Interviewer: What is the target, and where does the binder sit?

Designer: It is a flavin reductase from Actinomycetes. A 74-residue helical minibinder lies across a site made mostly of loops. All structures and binding outcomes here come from computed models, not measurements.

Interviewer: The target sequence is: MTIHGDHPFLPPESERSPVRRLRGRLPSPVSLWTSSYDGKRAGLTVSSMLVADGEPGYVIGLIDPDSDLWETLRQARTAVVALLGAPQQQLADAFGYVAPAPGGPFRLIDWTDTEWGPAPTGVTTWAGCTLTTPDPPEVGWALQVQLEIAHVELAPDEVPPLVHRRGRYSTA

The starting binder is: RPNSSKRMLKFVFDFFKYQKKNGGEISEESFRRFMWANGYDPDDEDLLRRFELWNEFYKEDPDVFFDHMREQLR

Modelled complex:
């Protein structure tokens, strides 16, 4: 990237990065996808995702192809998808390439090993999933990854969920 | 330029590298100028929040900042 000298601010116009601005206006869930393969754990905060009800149910997410999560998930063929609430903002930032996480983001909380990967201990709503798209299509700058839901853990008491909008968290 | 979370963080790190190399000021104002010069909205909240959090880390531990920066993106 080439840097040129000082410039005055140009006012942002609606035409600068219009799809990025549209995405920013969309209130989004905050999930954490984790996986484990060959002794390595990886995770990624995913806010471009949805849950499709059915028998079986599915999770679909837009996943950074360069992420450690995708590298691990592609090999493991399994993942845990946890829904993050208000107490987990720091966790979301650490796994989202937002905030520094010295020693790695997995040190922030305790984890339980499951057959689908590490699940957050005490984080109470999560799904154990299997990968149905080992060669997922590209959509925009991401991979459209589909998971089949094999197992669901539901919190007995709901906490306010994290919602992502315009680079900030709030609660719904 | 792709807007994935990893690539947005790389952009923030490019700013820190550039300013360190050139002895430039590290501040929100200089980061906004860097954003504008590189085709971003200077009010882009995703980039500004990343800068804010990593700048706090830089100020607390500047000696190890660049090692952690590289590790985060590997």
């Amino acid at each position: 990237m080439t840097i040129h000298g000082d410039h005055p601010f140009l006012p942002p116009e609606s035409e600068r990065s219009p799809v990025r601005r549209l995405r920013g206006r969309l209130p989004s869930p905050v999930s954490l996808w984790t996986s484990s393969y060959d002794g390595k754990r990886a995770g990624l905060t995913v806010s471009s995702m949805l849950v499709a009800d059915g028998e079986p149910g599915y999770v679909i997410g837009l996943i950074d192809p360069d992420s450690d999560l995708w590298e691990t998930l592609r090999q493991a063929r399994t993942a845990v998808v946890a829904l993050l609430g208000a107490p987990q903002q720091q966790l979301a930032d650490a796994f989202g390439y937002v905030a520094p996480a010295p020693g790695g983001p997995f040190r922030l909380i305790d984890w339980t090993d499951t057959e689908w990967g590490p699940a957050p201990t005490g984080v109470t709503t999560w799904a154990g999933c299997t990968l149905t798209t080992p060669d997922p299509p590209e959509v925009g700058w991401a991979l459209q990854v589909q998971l089949e839901i094999a197992h669901v853990e539901l919190a007995p008491d709901e906490v306010p969920p994290l919602v992502h909008r315009r680079g900030r968290y709030s609660t719904a | 330029r792709p807007n994935s979370s990893k690539r947005m963080l790389k952009f923030v790190f490019d700013f820190f590298k550039y300013q360190k190399k050139n002895g430039g000021e590290i501040s929100e104002e200089s980061f906004r100028r860097f954003m504008w010069a590189n085709g971003y909205d200077p009010d882009d909240e995703d980039l500004l929040r990343r800068f804010e959090l990593w700048n706090e880390f830089y100020k607390e531990d500047p000696d190890v900042f660049f090692d952690h920066m590289r590790e985060q993106l590997r």

Each variant is compared with the template, the best design so far. Is predicted binding preserved, improved, or reduced following S5→P in the binder?

Designer: Improved. In helix 1, serine rests against the target's Y97; proline keeps that contact and adds target D64. Binder Q72 also gains a hydrogen bond to the target's A99 backbone. Proline often suits the start of a helix and may steady this one. The template now carries P5.

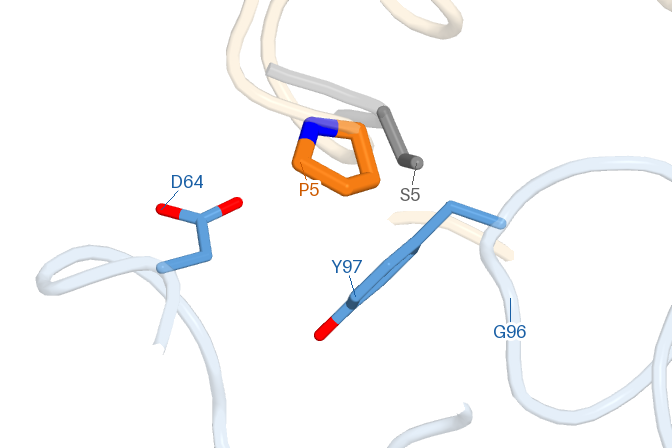
S5→P beside target D64, G96 and Y97, with the old side chain gray, the new one orange and target residues blue. Here and below, any dashes link polar atoms that lie close in one sampled model; the description keeps to bonds found in a majority of the models.

Interviewer: Would swapping the template for the E71→D variant improve our binder?

Designer: No, it is predicted to be a lateral change. This helix 4 glutamate only grazes target G103, and the shorter aspartate makes no lasting contact, so there seems little to lose. E71 stays.

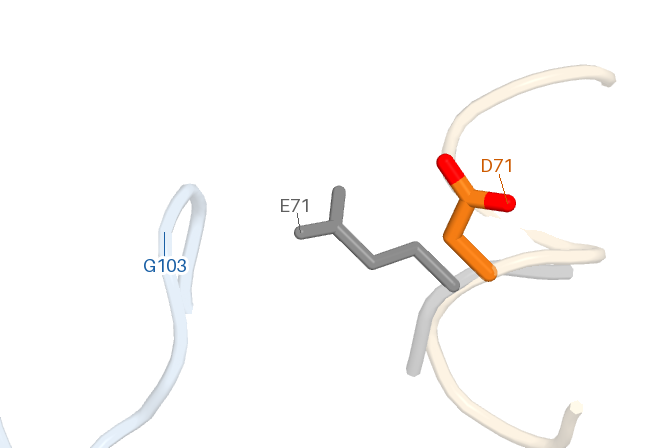
E71→D near target G103.

Interviewer: Is modelled binding impaired by L9→K?

Designer: Yes, severely. Leucine in helix 1 lies against target Y97. With lysine, the binder cannot be placed reliably, so there are no new contacts to interpret. A charge is probably costly where a nonpolar side chain covered the tyrosine.

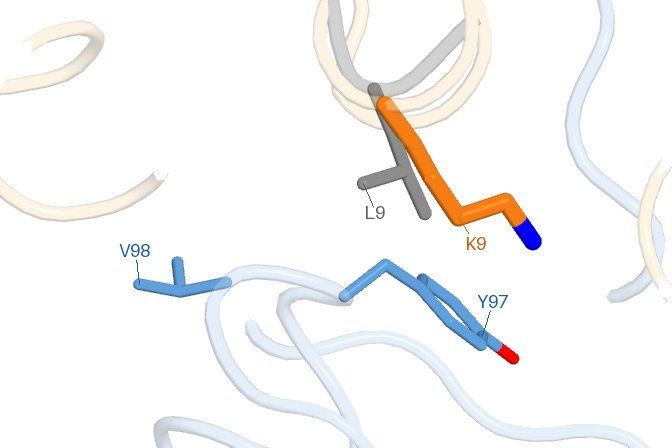
L9→K with target Y97 and V98.

Interviewer: Does R33→E preserve, improve, or reduce predicted binding?

Designer: It improves it, and E33 joins the template. In this comparison, neither residue at this helix 2 position holds a stable contact with the target. Binder L53 gains packing against target V98, but the local contacts don't explain the benefit.

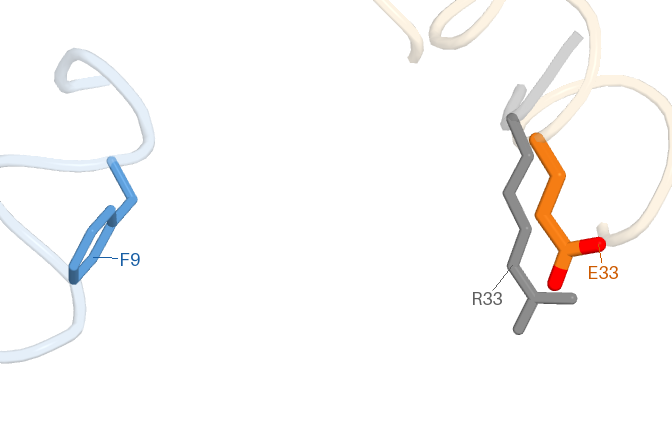
R33→E with target F9.

Interviewer: Would the K6→D variant be an improvement on the template?

Designer: No, a large predicted setback. Lysine in helix 1 packs against target D66 and Y97, hydrogen-bonds to the D66 backbone, and bonds through its own backbone to target D64. Aspartate instead puts a negative charge beside D64, and repulsion probably explains why the binder shifts. Its P5, R7 and L9 lose their respective contacts with target D64, D66 and Y97, and new contacts from binder R1 and N3 don't compensate.

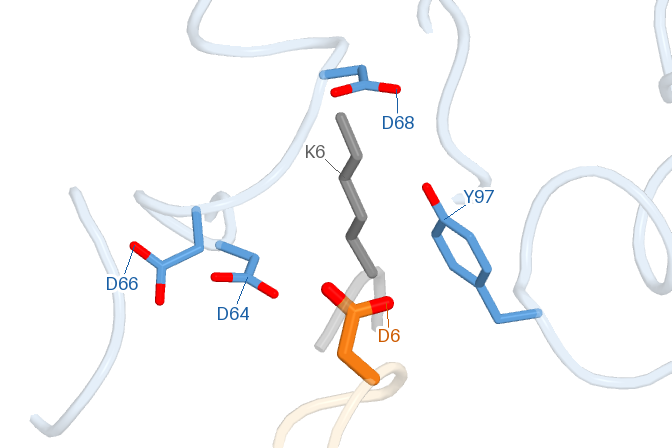
K6→D among target D64, D66, D68 and Y97.

Interviewer: Is binding expected to suffer with D41→P?

Designer: No, it's preserved. This loop aspartate forms salt bridges with target R16 and R21, whereas proline simply packs against them. Binder D43 also loses its bridge to R16, but the backbones of binder W36 and Y40 gain hydrogen bonds to that arginine, perhaps balancing the loss. The template keeps D41.

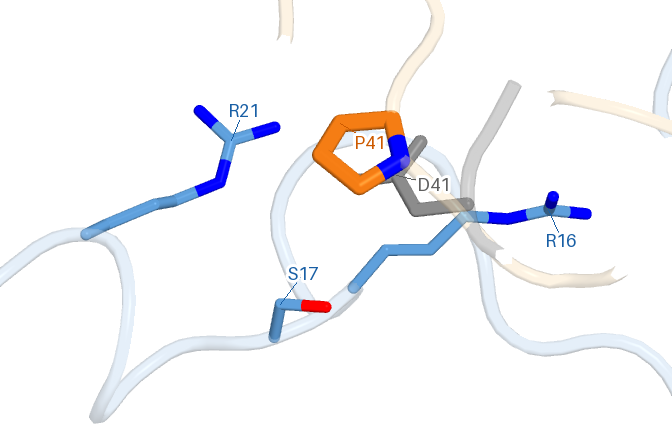
D41→P near target R16, S17 and R21.

Interviewer: Following Q72→R, is computed binding preserved, improved, or reduced?

Designer: Greatly improved. Glutamine in helix 4 hydrogen-bonds to the target's A101 backbone. Arginine trades that for a salt bridge with target D68, a hydrogen bond to the A94 backbone and packing against Y97. Its length and positive charge appear to suit a spot where an acid, a backbone carbonyl and an aromatic ring lie together. R72 is carried forward.

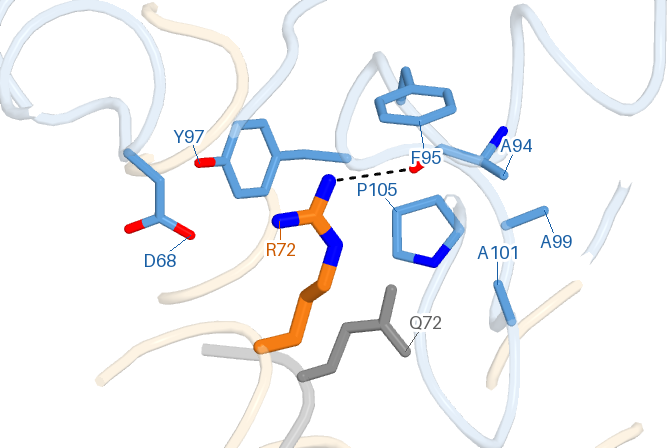
Q72→R with target D68, A94, Y97 and A101.

Interviewer: Would we gain by replacing the template with the M8→R variant?

Designer: No, the prediction is a setback. Methionine in helix 1 only brushes target R20. Arginine packs against it, but brings positive charges together, which likely outweighs the added contact.

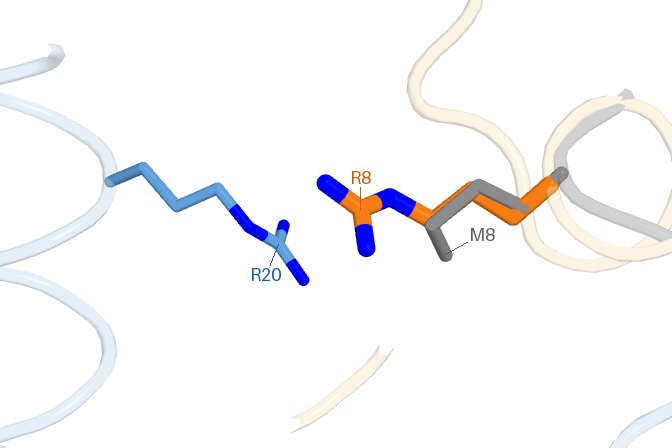
M8→R beside target R20.

Interviewer: Does R49→A impair predicted binding?

Designer: Yes, it does. Arginine in helix 3 forms a salt bridge with target D93, while alanine merely touches target R168. Binder P5 and K6 also lose contacts around target D64 and D66. New salt bridges from binder E45 and E52 to target R166 and R168 apparently cannot make up the difference.

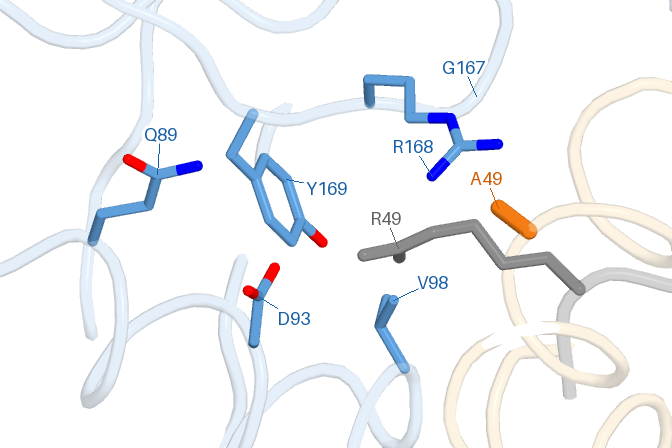
R49→A with target D93, V98, R168 and Y169.

Interviewer: Is modelled binding preserved, improved, or reduced with E45→D?

Designer: Preserved. Glutamate in helix 3 hardly reaches target R166, while aspartate packs against it and forms a salt bridge. An exposed ion pair may gain little over contact with water. The template is unchanged.

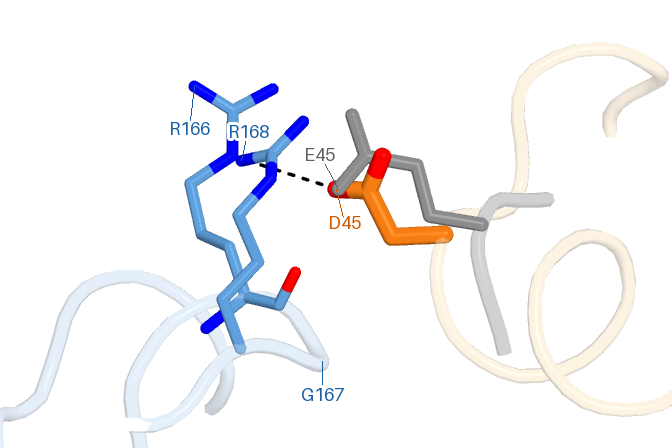
E45→D near target R166, G167 and R168.

Interviewer: Would moving to the F57→M variant improve the binder?

Designer: No, the models make it a sideways move, so F57 stays. Both helix 3 side chains lie against target P100 and P102. Methionine seems large and nonpolar enough to stand in for the ring, although binder H68 loses target P102 and binder E33 loses a contact it now has with target T2.

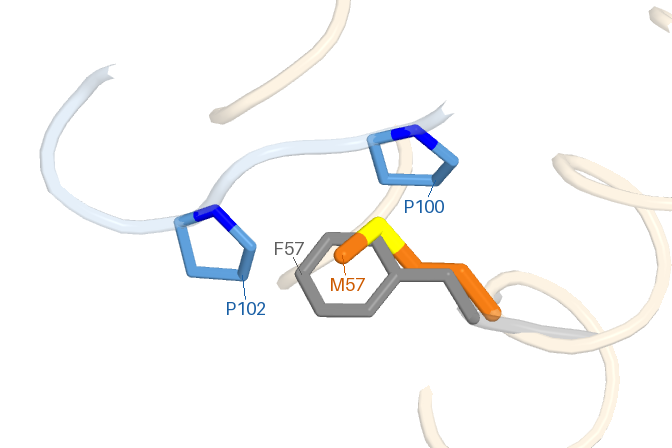
F57→M beside target P100 and P102.

Interviewer: Is computed binding impaired by F57→V?

Designer: Yes, impaired. Where phenylalanine covers those target prolines, valine only skims P100. Binder K6 also loses its hold on target D64 and D66, though binder R1 and E45 gain salt bridges. Taken with methionine, this suggests the position needs reach as well as nonpolar character.

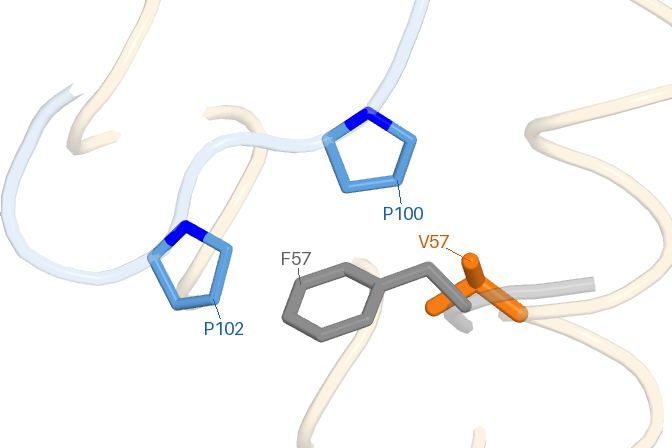
F57→V beside target P100 and P102.

Interviewer: Does L9→M leave predicted binding preserved, improved, or reduced?

Designer: Reduced. Methionine meets target Y97 as leucine does, and binder D46 picks up target G167. But binder R50 loses its hydrogen bond to the target's G96 backbone, and binder H68 leaves target P102. Leucine's compact, branched shape may seat the binder better against this loop.

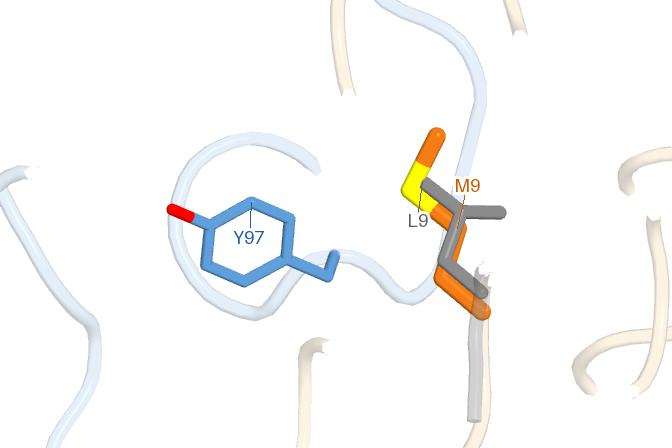
L9→M next to target Y97.

Interviewer: Would exchanging the template for the R72→E variant help?

Designer: No, it is a major setback in the prediction. Arginine's salt bridge to target D68 and hydrogen bond to the A94 backbone both disappear, leaving glutamate in faint contact with target Y97. An acid can replace neither interaction, which supports the case for a positive hydrogen-bond donor here.

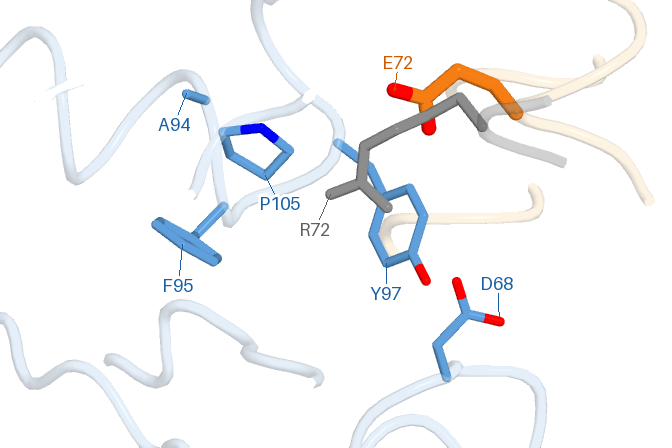
R72→E with target D68, A94 and Y97.

Interviewer: Is L9→W expected to impair binding?

Designer: Yes. Tryptophan keeps leucine's contact with target Y97, adds V98 and hydrogen-bonds to the A99 backbone, while binder R1 gains salt bridges. Yet binder S4, R50 and W54 lose contacts with target D64, G96 and A99, respectively. The bulky ring may make room for itself at their expense.

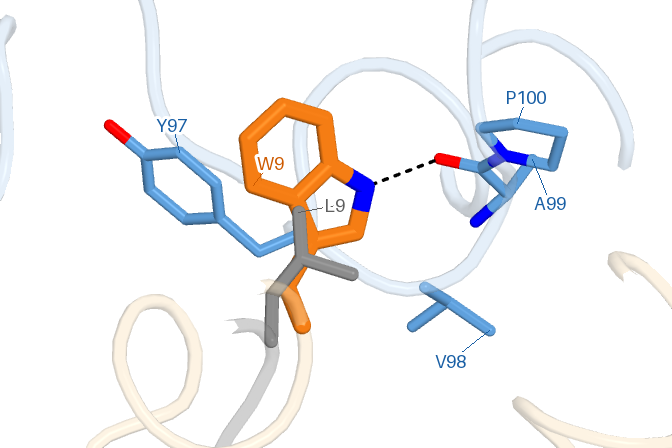
L9→W along target Y97, V98, A99 and P100.

Interviewer: After D41→T, is modelled binding preserved, improved, or reduced?

Designer: Preserved. The loop gives up its salt bridge from this position to target R16, and threonine touches target E13 instead. Binder E33 and W36 lose packing near the target's N-terminus, while binder E45 gains a bridge to target R168. As with proline, the charge seems dispensable, but D41 stays.

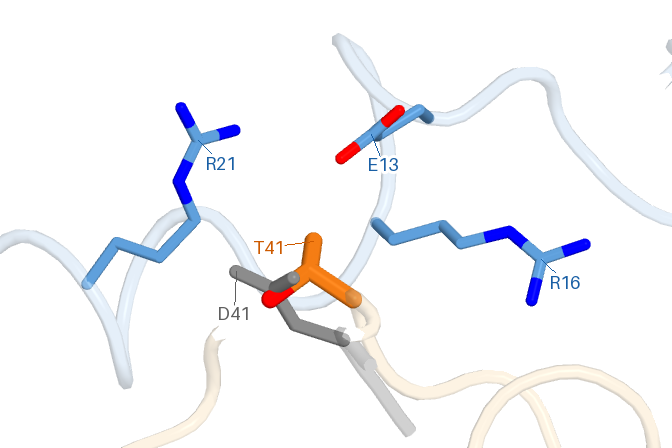
D41→T near target E13, R16 and R21, with the old binder laid onto the new pose.

Interviewer: Would adopting the W36→R variant improve on the template?

Designer: No, the predictions put them about level, and W36 remains. Tryptophan in helix 2 rests on target I3 and L10, whereas arginine just brushes target E13. Binder E33 also loses its packing on target T2, so this patch appears to contribute little.

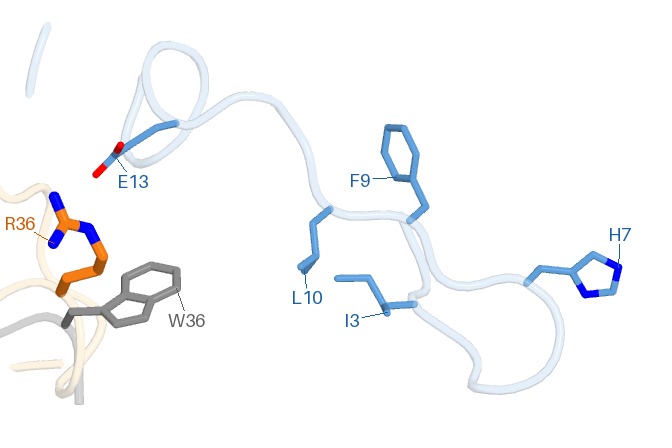
W36→R with target I3, L10 and E13.

Interviewer: Is predicted binding impaired by S4→D?

Designer: Yes, it is. Serine, in the loop before helix 1, hydrogen-bonds to target D64. Aspartate still touches D64 but replaces that bond with a like charge. Binder P5 and K6 lose contacts with target D64, and K6 with the D66 backbone, despite gains elsewhere. As with K6→D, repulsion is the likely cause.

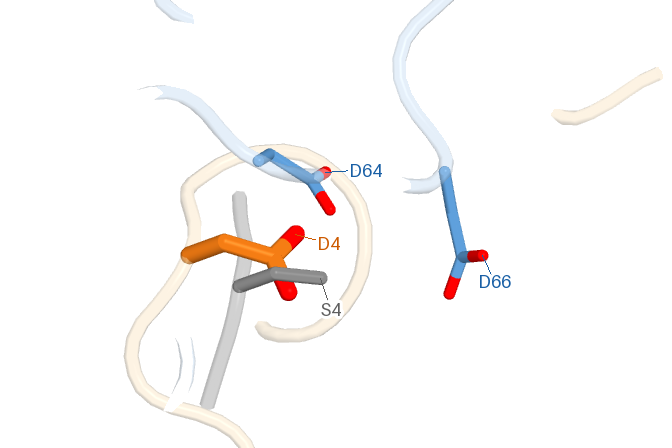
S4→D beside target D64 and D66.

Interviewer: Which design comes out best overall?

Designer: The one with S5→P + R33→E + Q72→R. It is predicted to bind far better than the start, and its interface is modelled with confidence.

Its sequence is: RPNSPKRMLKFVFDFFKYQKKNGGEISEESFREFMWANGYDPDDEDLLRRFELWNEFYKEDPDVFFDHMRERLR

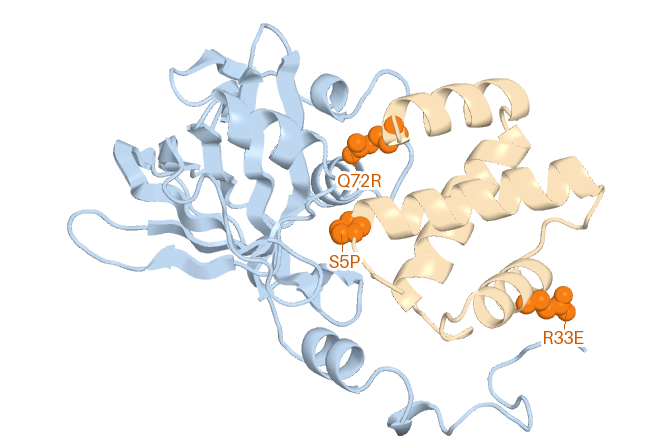
The final complex, with the target pale blue, the binder pale orange and the side chains from S5→P + R33→E + Q72→R as orange spheres.

Interviewer: So what does this target want from a binder?

Designer: The predictions favor a grip on the target's acidic D64, D66 and D68 and on its stretch from D93 to P102. Binder R72 links these regions and brings the largest gain. Around the start of helix 1, they favor a neutral hydrogen-bonding residue at binder position 4, proline at 5, lysine at 6, and leucine at 9 against target Y97.

In helix 3, they favor arginine at 49 facing target D93 and a long nonpolar side chain at 57 over the target's prolines. Binder R50, L53 and W54 also line that stretch, though no variant tests them. Glutamate beats arginine at 33 for unclear reasons, while binder positions 36, 41, 45 and 71 tolerate the substitutions tried.

The models argue against acids at binder positions 4, 6 and 72, arginine at 8 beside target R20, small side chains at 49 and 57, and lysine, methionine or tryptophan at 9.